Mutations in a minibinder against a SnoaL-like protein

The target was a SnoaL-like domain-containing protein from Actinomycetes.

Target sequence: MTTAVETTLAHFNAWTGGDFEEALRHVSPDVVCDTPNGTLTGPEAYRGFMGPFAASLRSSKLLAAFGDDHQALIMYDAETALVADAPGAELHTVRDGLITSIKIIFDRQPFVEARRS

Starting minibinder: MRRRRLERLRREIRRAMERLAEMAERGEPREAFERELSRLEALALEYLELRDDLEEAYAEIAAFFAAIPFSAPGFPSVETSEFMRRIERRVRRR

Structure prediction before any mutation:
């Protein structure tokens, strides 16, 4: 039996390592992703939201990971070509080895400023 | 002249992305959004043609695209996914 943290870390390591297709293998076709900008449903909407960020990464560092059999909570630092300090936190719900729910928290303001510069 | 073109393209890409964010916030019709995405795709491909380091250029384009859904509500993520996959395939063909 794979714990939720194991699934979440496999997903994290894949997208931060440049393999978003592998990351999606850990994601349920029914996934719901809550973001500061609204709710996304399904892997393609999630890819459109998270894929560009993943492709833009220059570096990342996992700061913490906690969880039980059903949920995992991670926090990380990240740097992209446009945003030097882009930390995030994610709460995942995992069922049958697949992420079914993602809640992402991050500060939008650096991205607003990067868009305008 | 190559440096000037690259600078102009960066400005045009940034402007197109700001327009997409504004259109998403206003709830513009999908047809209008798709037209602006097509224009942005053409700009991105031209940018890639002028750059020597395609991986870095792609990361720069991706960073621009990440800034929109991370900063503006209502962005059509599915259409963005298809667009980025088309750009990625172009980078890999070379």
């Amino acid at each position: 039996m794979t714990t939720a943290v194991e699934t979440t870390l496999a997903h994290f390591n894949a997208w931060t390592g440049g393999d978003f297709e592998e990351a999606l293998r850990h994601v349920s076709p029914d996934v719901v992703c809550d973001t500061p900008n609204g709710t996304l449903t399904g892997p393609e909407a999630y890819r459109g939201f998270m894929g560009p960020f993943a492709a833009s990464l220059r570096s990342s560092k996992l700061l913490a990971a906690f969880g039980d059999d059903h949920q995992a909570l991670i926090m990380y630092d990240a740097e992209t070509a446009l945003v030097a300090d882009a930390p995030g936190a994610e709460l995942h719900t995992v069922r049958d080895g697949l992420i079914t729910s993602i809640k992402i928290i991050f500060d939008r303001q650096p991205f607003v400023e990067a868009r305008r510069s | 002249m190559r440096r000037r073109r690259l600078e102009r393209l960066r400005r045009e890409i940034r402007r197109a992305m700001e327009r997409l964010a504004e259109m998403a916030e206003r709830g513009e019709p999908r047809e209008a959004f798709e037209r602006e995405l097509s224009r942005l795709e053409a700009l991105a491909l031209e940018y890639l043609e002028l750059r020597d380091d395609l991986e870095e250029a792609y990361a720069e384009i991706a960073a621009f695209f990440a800034a929109i859904p991370f900063s503006a509500p209502g962005f059509p993520s599915v259409e963005t996914s298809e667009f980025m996959r088309r750009i990625e395939r172009r980078v890999r063909r070379r």

Both the structures and the binding outcomes are computational predictions and have not been measured by experiment.

The S71E mutant ranked far worse than the starting design. In the binder's third helix, Ser71 had rested against target Phe111 and Val112 and hydrogen-bonded to target Arg115. Glutamate kept none of this and only grazed target Asn37 and Arg108, while binder Phe70 lost contact with target Phe53. Despite the nearby arginines, this partly hydrophobic spot probably had no room for a longer, charged side chain.

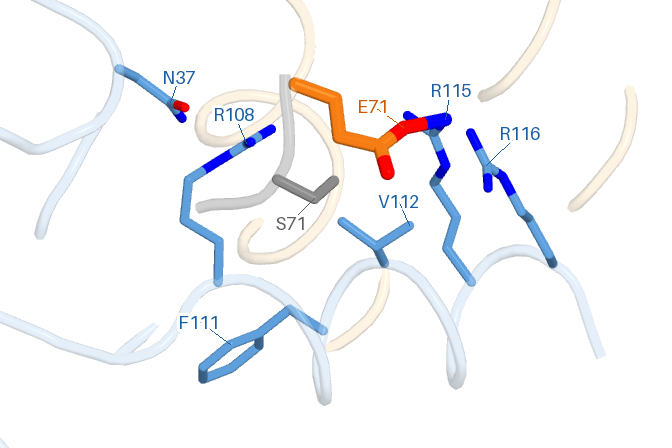
S71E, with the old side chain in gray, the new one in orange, and target residues including Phe111, Val112 and Arg115 in blue. Throughout, dashed lines are the polar contacts of just the one model drawn; the discussion ignores those that don't recur across predictions.

F33V, in the second helix, left the ranking about the same and was not kept. Neither the aromatic ring nor the smaller valine made a lasting contact with the target, consistent with a position outside the interface.

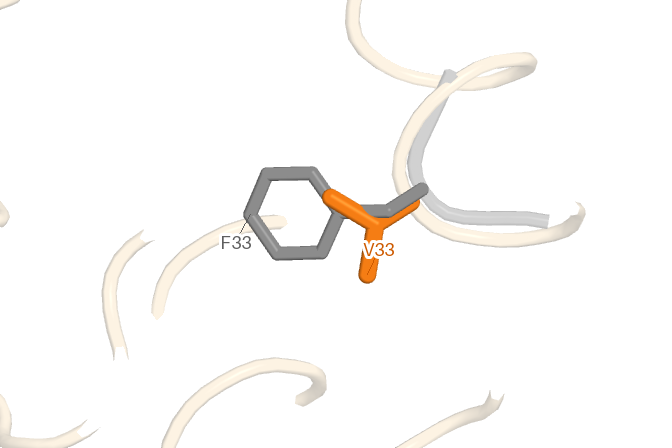
F33V, with no target residue near enough to draw.

Predicted affinity was higher with M17I, in the first helix. Methionine had made no consistent target contact, whereas isoleucine brushed target Arg115. Elsewhere, binder Arg14 gained a hydrogen bond to the backbone of target Ala114, and binder Ala67 and Phe75 met target Arg115 and Gly48, respectively, although binder Val78 lost contacts. The benefit may have come from a small change in how the binder sat. This mutant became the parent sequence.

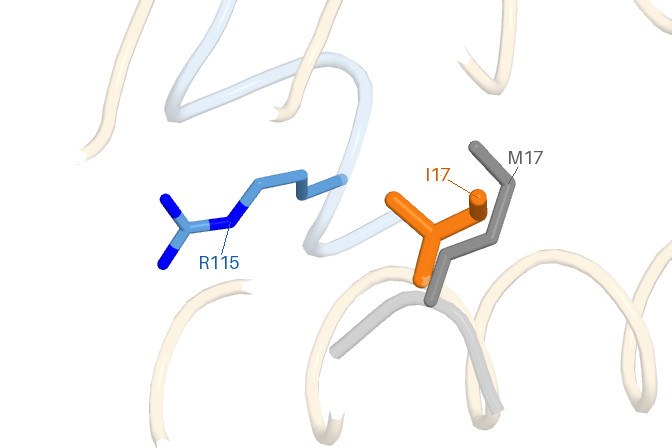
M17I beside target Arg115.

A63W, in the third helix, ranked far worse than the parent sequence. Alanine had fitted against target Ala81 and Leu82. Tryptophan spread across target Ser56, Thr80, Leu82, Val83, Phe111 and Ala114, but binder Ala62 lost target Ser56 and binder Phe75 lost target Gly48. The large ring may have wedged neighboring surfaces apart even as it touched more of the target.

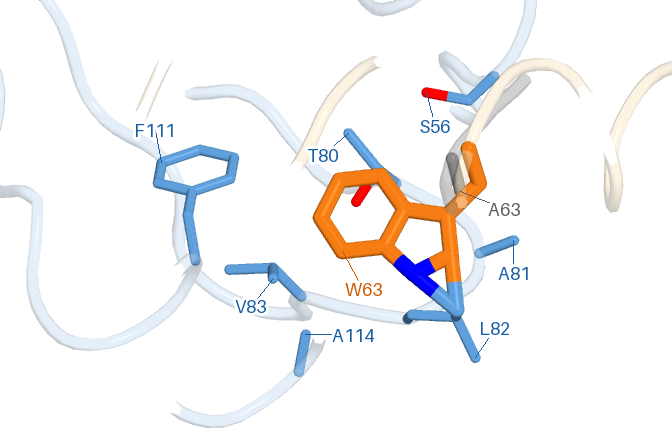
A63W among target residues including Ser56, Ala81, Leu82 and Phe111.

With S71Q, predicted affinity was much lower. Glutamine gave up serine's hydrogen bond to target Arg115 and its fit against target Phe111 and Val112, leaving only glancing contact with target Asn37 and Arg108. Because neutral glutamine behaved like glutamate, size seemed a likelier cause than charge.

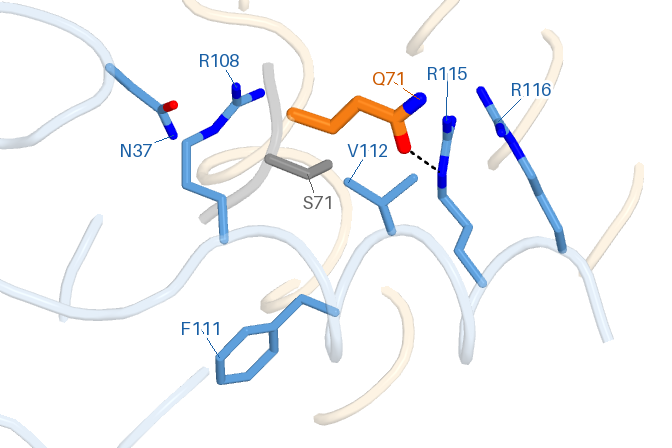
S71Q with nearby target residues, including Asn37, Arg108, Phe111 and Arg115.

The first-helix mutation E18V ranked worse. Glutamate had lain against target Arg115, which valine scarcely reached, and the hydrogen bond from binder Arg14 to target Ala114 disappeared. A short hydrophobic side chain was probably a poorer neighbor for the arginine than a flexible acidic one.

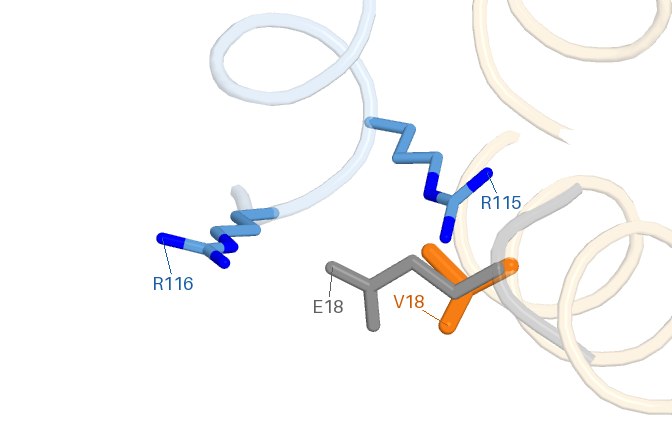
E18V near target Arg115 and Arg116.

A63Q gave a much lower predicted affinity. Alanine's close fit against target Ala81 and Leu82 became a light touch on those residues and target Ser56. Binder Arg14 also parted from target Ala114 and Ser117, and binder Tyr58 from target Ala55. Together with the tryptophan result, this suggested that position 63 needed a small side chain.

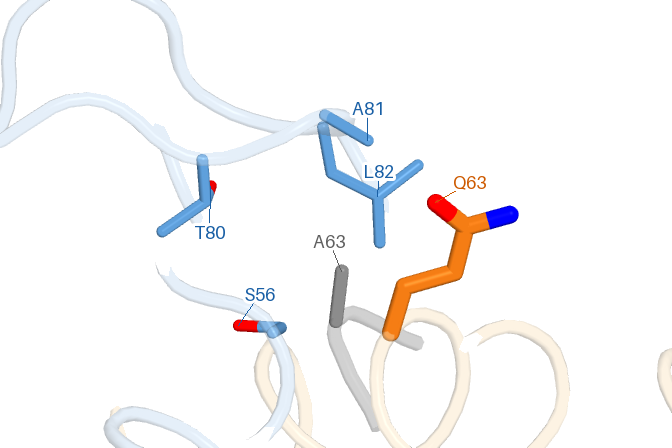
A63Q facing target Ser56, Thr80, Ala81 and Leu82.

The double mutant E56R and M84S ranked far worse. In the parent sequence, third-helix Glu56 had formed a salt bridge with target Arg58, and fourth-helix Met84 had covered target Pro52. The mutant could not be placed reliably on the target, so its contacts were unknown. Charge repulsion and loss of hydrophobic cover were both plausible, but the two mutations' effects could not be separated.

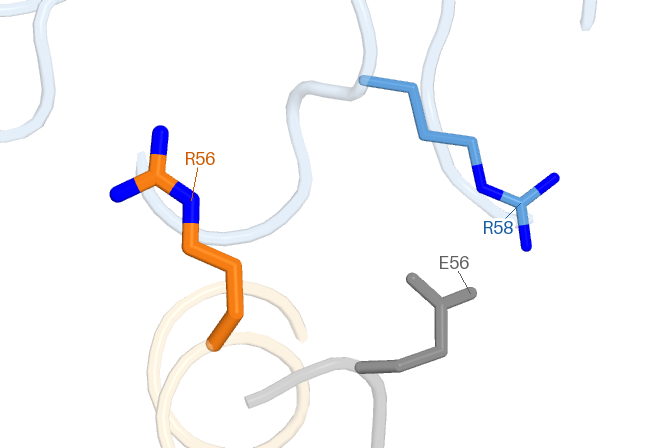
E56R near target Arg58, with the mutant overlaid on the parent sequence's pose.

Pairing I17V with A21V in the first helix lowered predicted affinity. Both valines lay against target Arg115, which binder Ala21 had already contacted and binder Ile17 had only skimmed. The contacts did not explain the decline or show which mutation caused it.

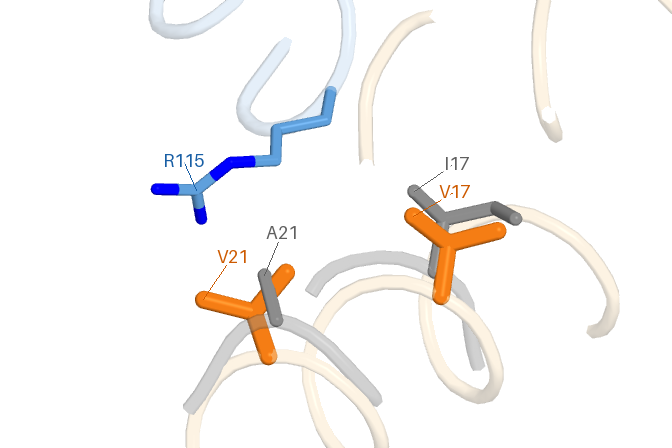
I17V and A21V with target Arg115.

E18L together with S71K ranked far worse. No dependable bound arrangement emerged for comparison with the parent sequence, where both Glu18 and Ser71 had engaged target Arg115. A long, positive lysine probably suited that confined, arginine-flanked spot poorly, in line with the other replacements of Ser71, although leucine may also have contributed.

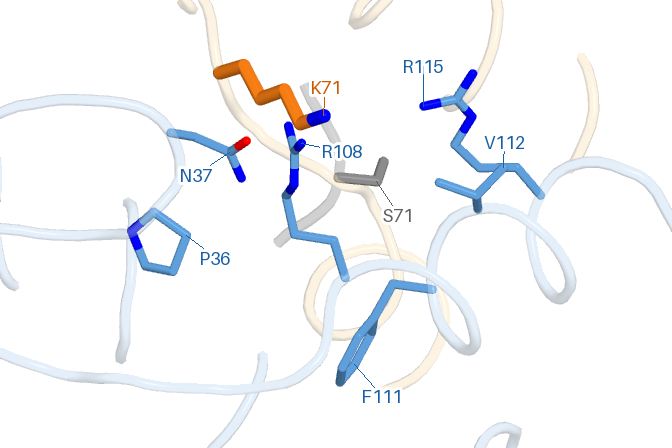
S71K overlaid on the parent sequence's pose, near target Asn37, Arg108, Phe111 and Arg115.

Predicted affinity was lower for P73T, in the loop after the third helix. Proline had made marginal contact with target Asn37, and threonine had no regular partner. Binder Pro69 and Phe70 lost their backbone hydrogen bonds to target Asn37, although binder Ala67 gained contacts with target Phe111 and Arg115. Proline's rigid ring may have held the neighboring backbone in position for those bonds.

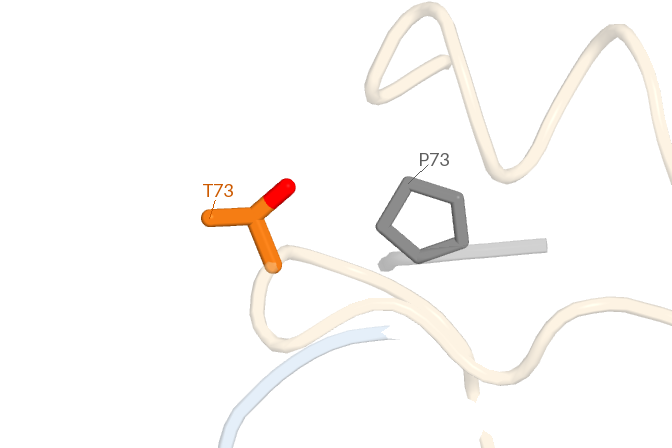
P73T, with the earlier binder overlaid on the new pose and no target residue close enough to show.

F70M, in the third helix, ranked better. Like phenylalanine, methionine sat among target Phe49, Phe53, Phe106 and Phe111 and kept the backbone hydrogen bond to target Asn37. No contact was gained, and binder Ala67 lost target Arg115, so the contacts alone did not account for the result. A flexible hydrophobic chain may simply have fitted this aromatic pocket more comfortably than a rigid ring. F70M joined M17I in the parent sequence.

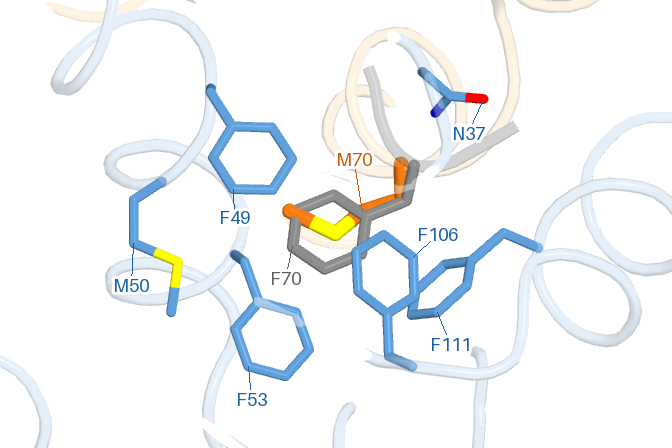
F70M among target Asn37, Phe49, Met50, Phe53, Phe106 and Phe111.

A62M, also in the third helix, left predicted affinity essentially unchanged. Methionine retained alanine's contacts with target Ala55 and Ser56 and extended to target Pro52. Binder Arg85 gained a salt bridge with target Glu21, but binder Arg14, Glu18 and Phe75 lost contacts. Gains and losses may have canceled, and the mutant was not adopted.

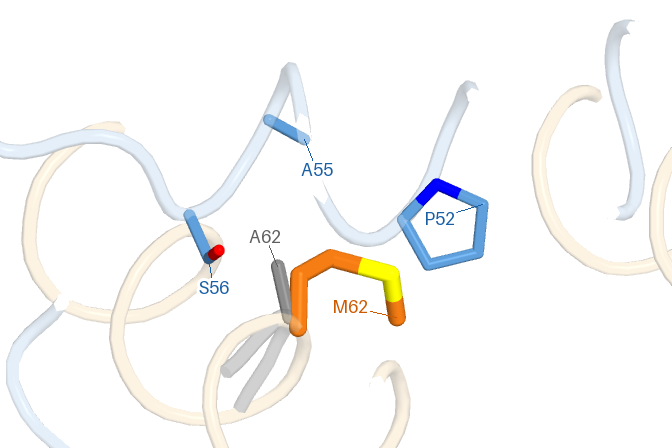
A62M alongside target Pro52, Ala55 and Ser56.

The I68L mutant ranked far worse. Neither side chain at this third-helix position consistently touched the target. Yet binder Pro69 lost its hold on target Asn37 and Phe49, and binder Glu25 lost its salt bridge with target Arg115, while some packing was gained elsewhere. Isoleucine's shape may have supported the interface from within the binder.

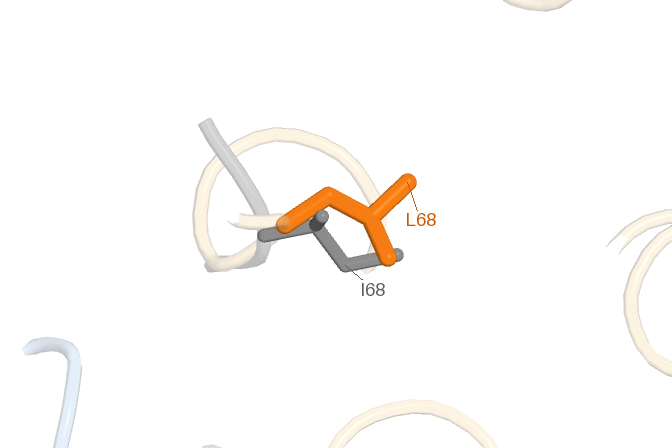
I68L, with no target residue within drawing range.

R10A, in the first helix, lowered predicted affinity. Neither arginine nor alanine had a stable target partner, but binder Arg14 lost its hydrogen bond and packing with target Ser117, and binder Glu18 left target Arg116. The effect was presumably indirect, perhaps through the positioning of this helix.

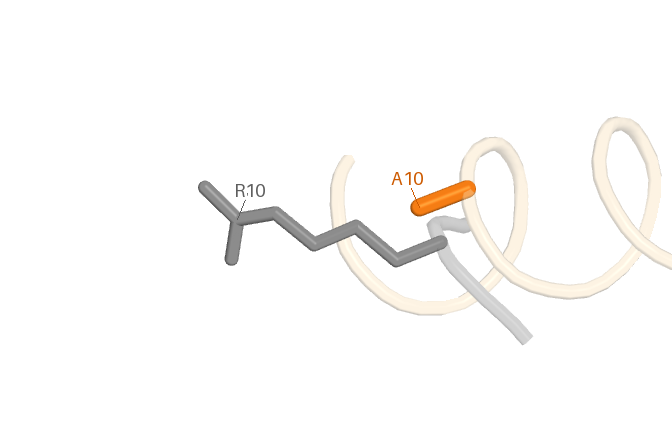
R10A, with no target residue close enough to appear.

M84A ranked worse than the parent sequence. Alanine still touched target Pro52 from the fourth helix, as methionine had, but binder Phe75 lost contact with target Leu40 and Phe49. The longer hydrophobic chain may have braced the surrounding interface, which would also fit the double mutant containing M84S.

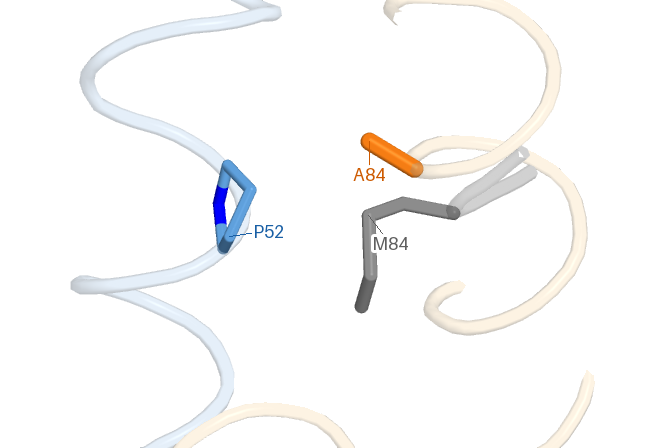
M84A next to target Pro52.

Combining A62M with the loop mutation A72V gave a higher predicted affinity. Binder Met62 again added target Pro52 to its contacts, while binder Val72, like alanine, only brushed target Asn37 and Arg115. Binder Ala67, Pro69 and Ser77 gained contact with target Arg115, Pro52 and Gly48, respectively, as binder Arg14 and Glu18 lost contacts. Since A62M alone had been neutral on the same parent sequence, A72V appeared to make the difference, either by itself or together with Met62, perhaps by adjusting the loop. Both mutations were kept.

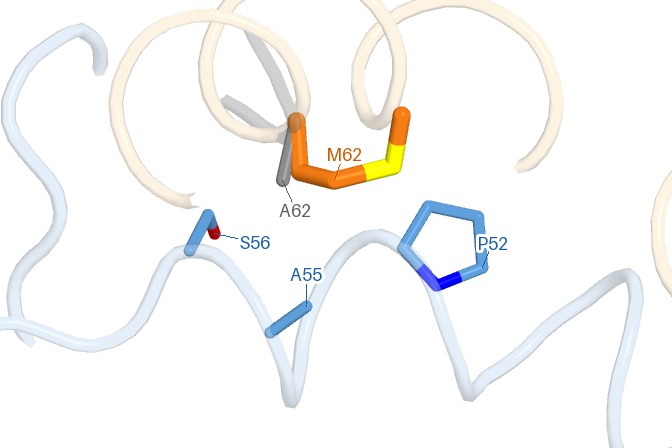
A62M in the double mutant, with target Pro52, Ala55 and Ser56.

The mutant carrying I68A and T80E ranked far worse. Binder position 68 only grazed target Arg115 before and after. In the fourth helix, Glu80 kept threonine's contact with target Gly48 and reached target Pro52, which binder Pro69 no longer touched. Loss of isoleucine's internal support would agree with I68L, but placing a charge against this nonpolar patch could also have been costly.

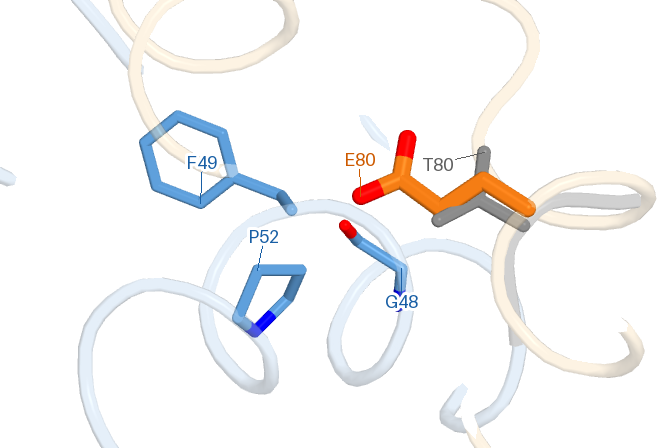
T80E beside target Gly48, Phe49 and Pro52.

The best design overall carried M17I, A62M, F70M and A72V. It ranked far better than the starting design, and its interface was predicted with confidence.

Final sequence: MRRRRLERLRREIRRAIERLAEMAERGEPREAFERELSRLEALALEYLELRDDLEEAYAEIMAFFAAIPMSVPGFPSVETSEFMRRIERRVRRR

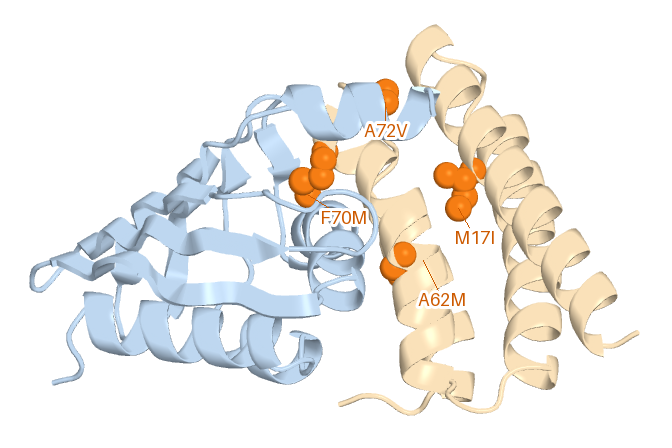
The final complex, with the target in pale blue, the binder in pale orange and the side chains changed from the start as orange spheres.

For this target, the predictions favored a hydrophobic center carried by the binder's third helix. Methionine was preferred to phenylalanine at binder position 70, in the pocket formed by target Phe49, Phe53, Phe106 and Phe111. Binder Met62, Phe65, Ala66, Pro69 and Met84 surrounded target Pro52, with a long hydrophobic side chain preferred at 84. The backbone of binder residues 69 and 70 hydrogen-bonded to target Asn37.

Polar and charged partners completed the modeled interface. Binder Glu25 paired with target Arg115, binder Arg85 with target Glu21 and Glu44, and binder Glu88 with target Arg47, while binder Ser81 hydrogen-bonded to target Glu44 and Arg47. None of these binder positions was mutated, so their individual worth remained uncertain.

The predictions also favored keeping binder Ala63 and Ser71 small, with serine supplying a hydrogen bond to target Arg115, and retaining Ile17 and Glu18 in the first helix. They argued against adding bulk merely to reach more of the target, and against treating binder Arg10, Ile68 and Pro73 as free to change because they made little direct contact.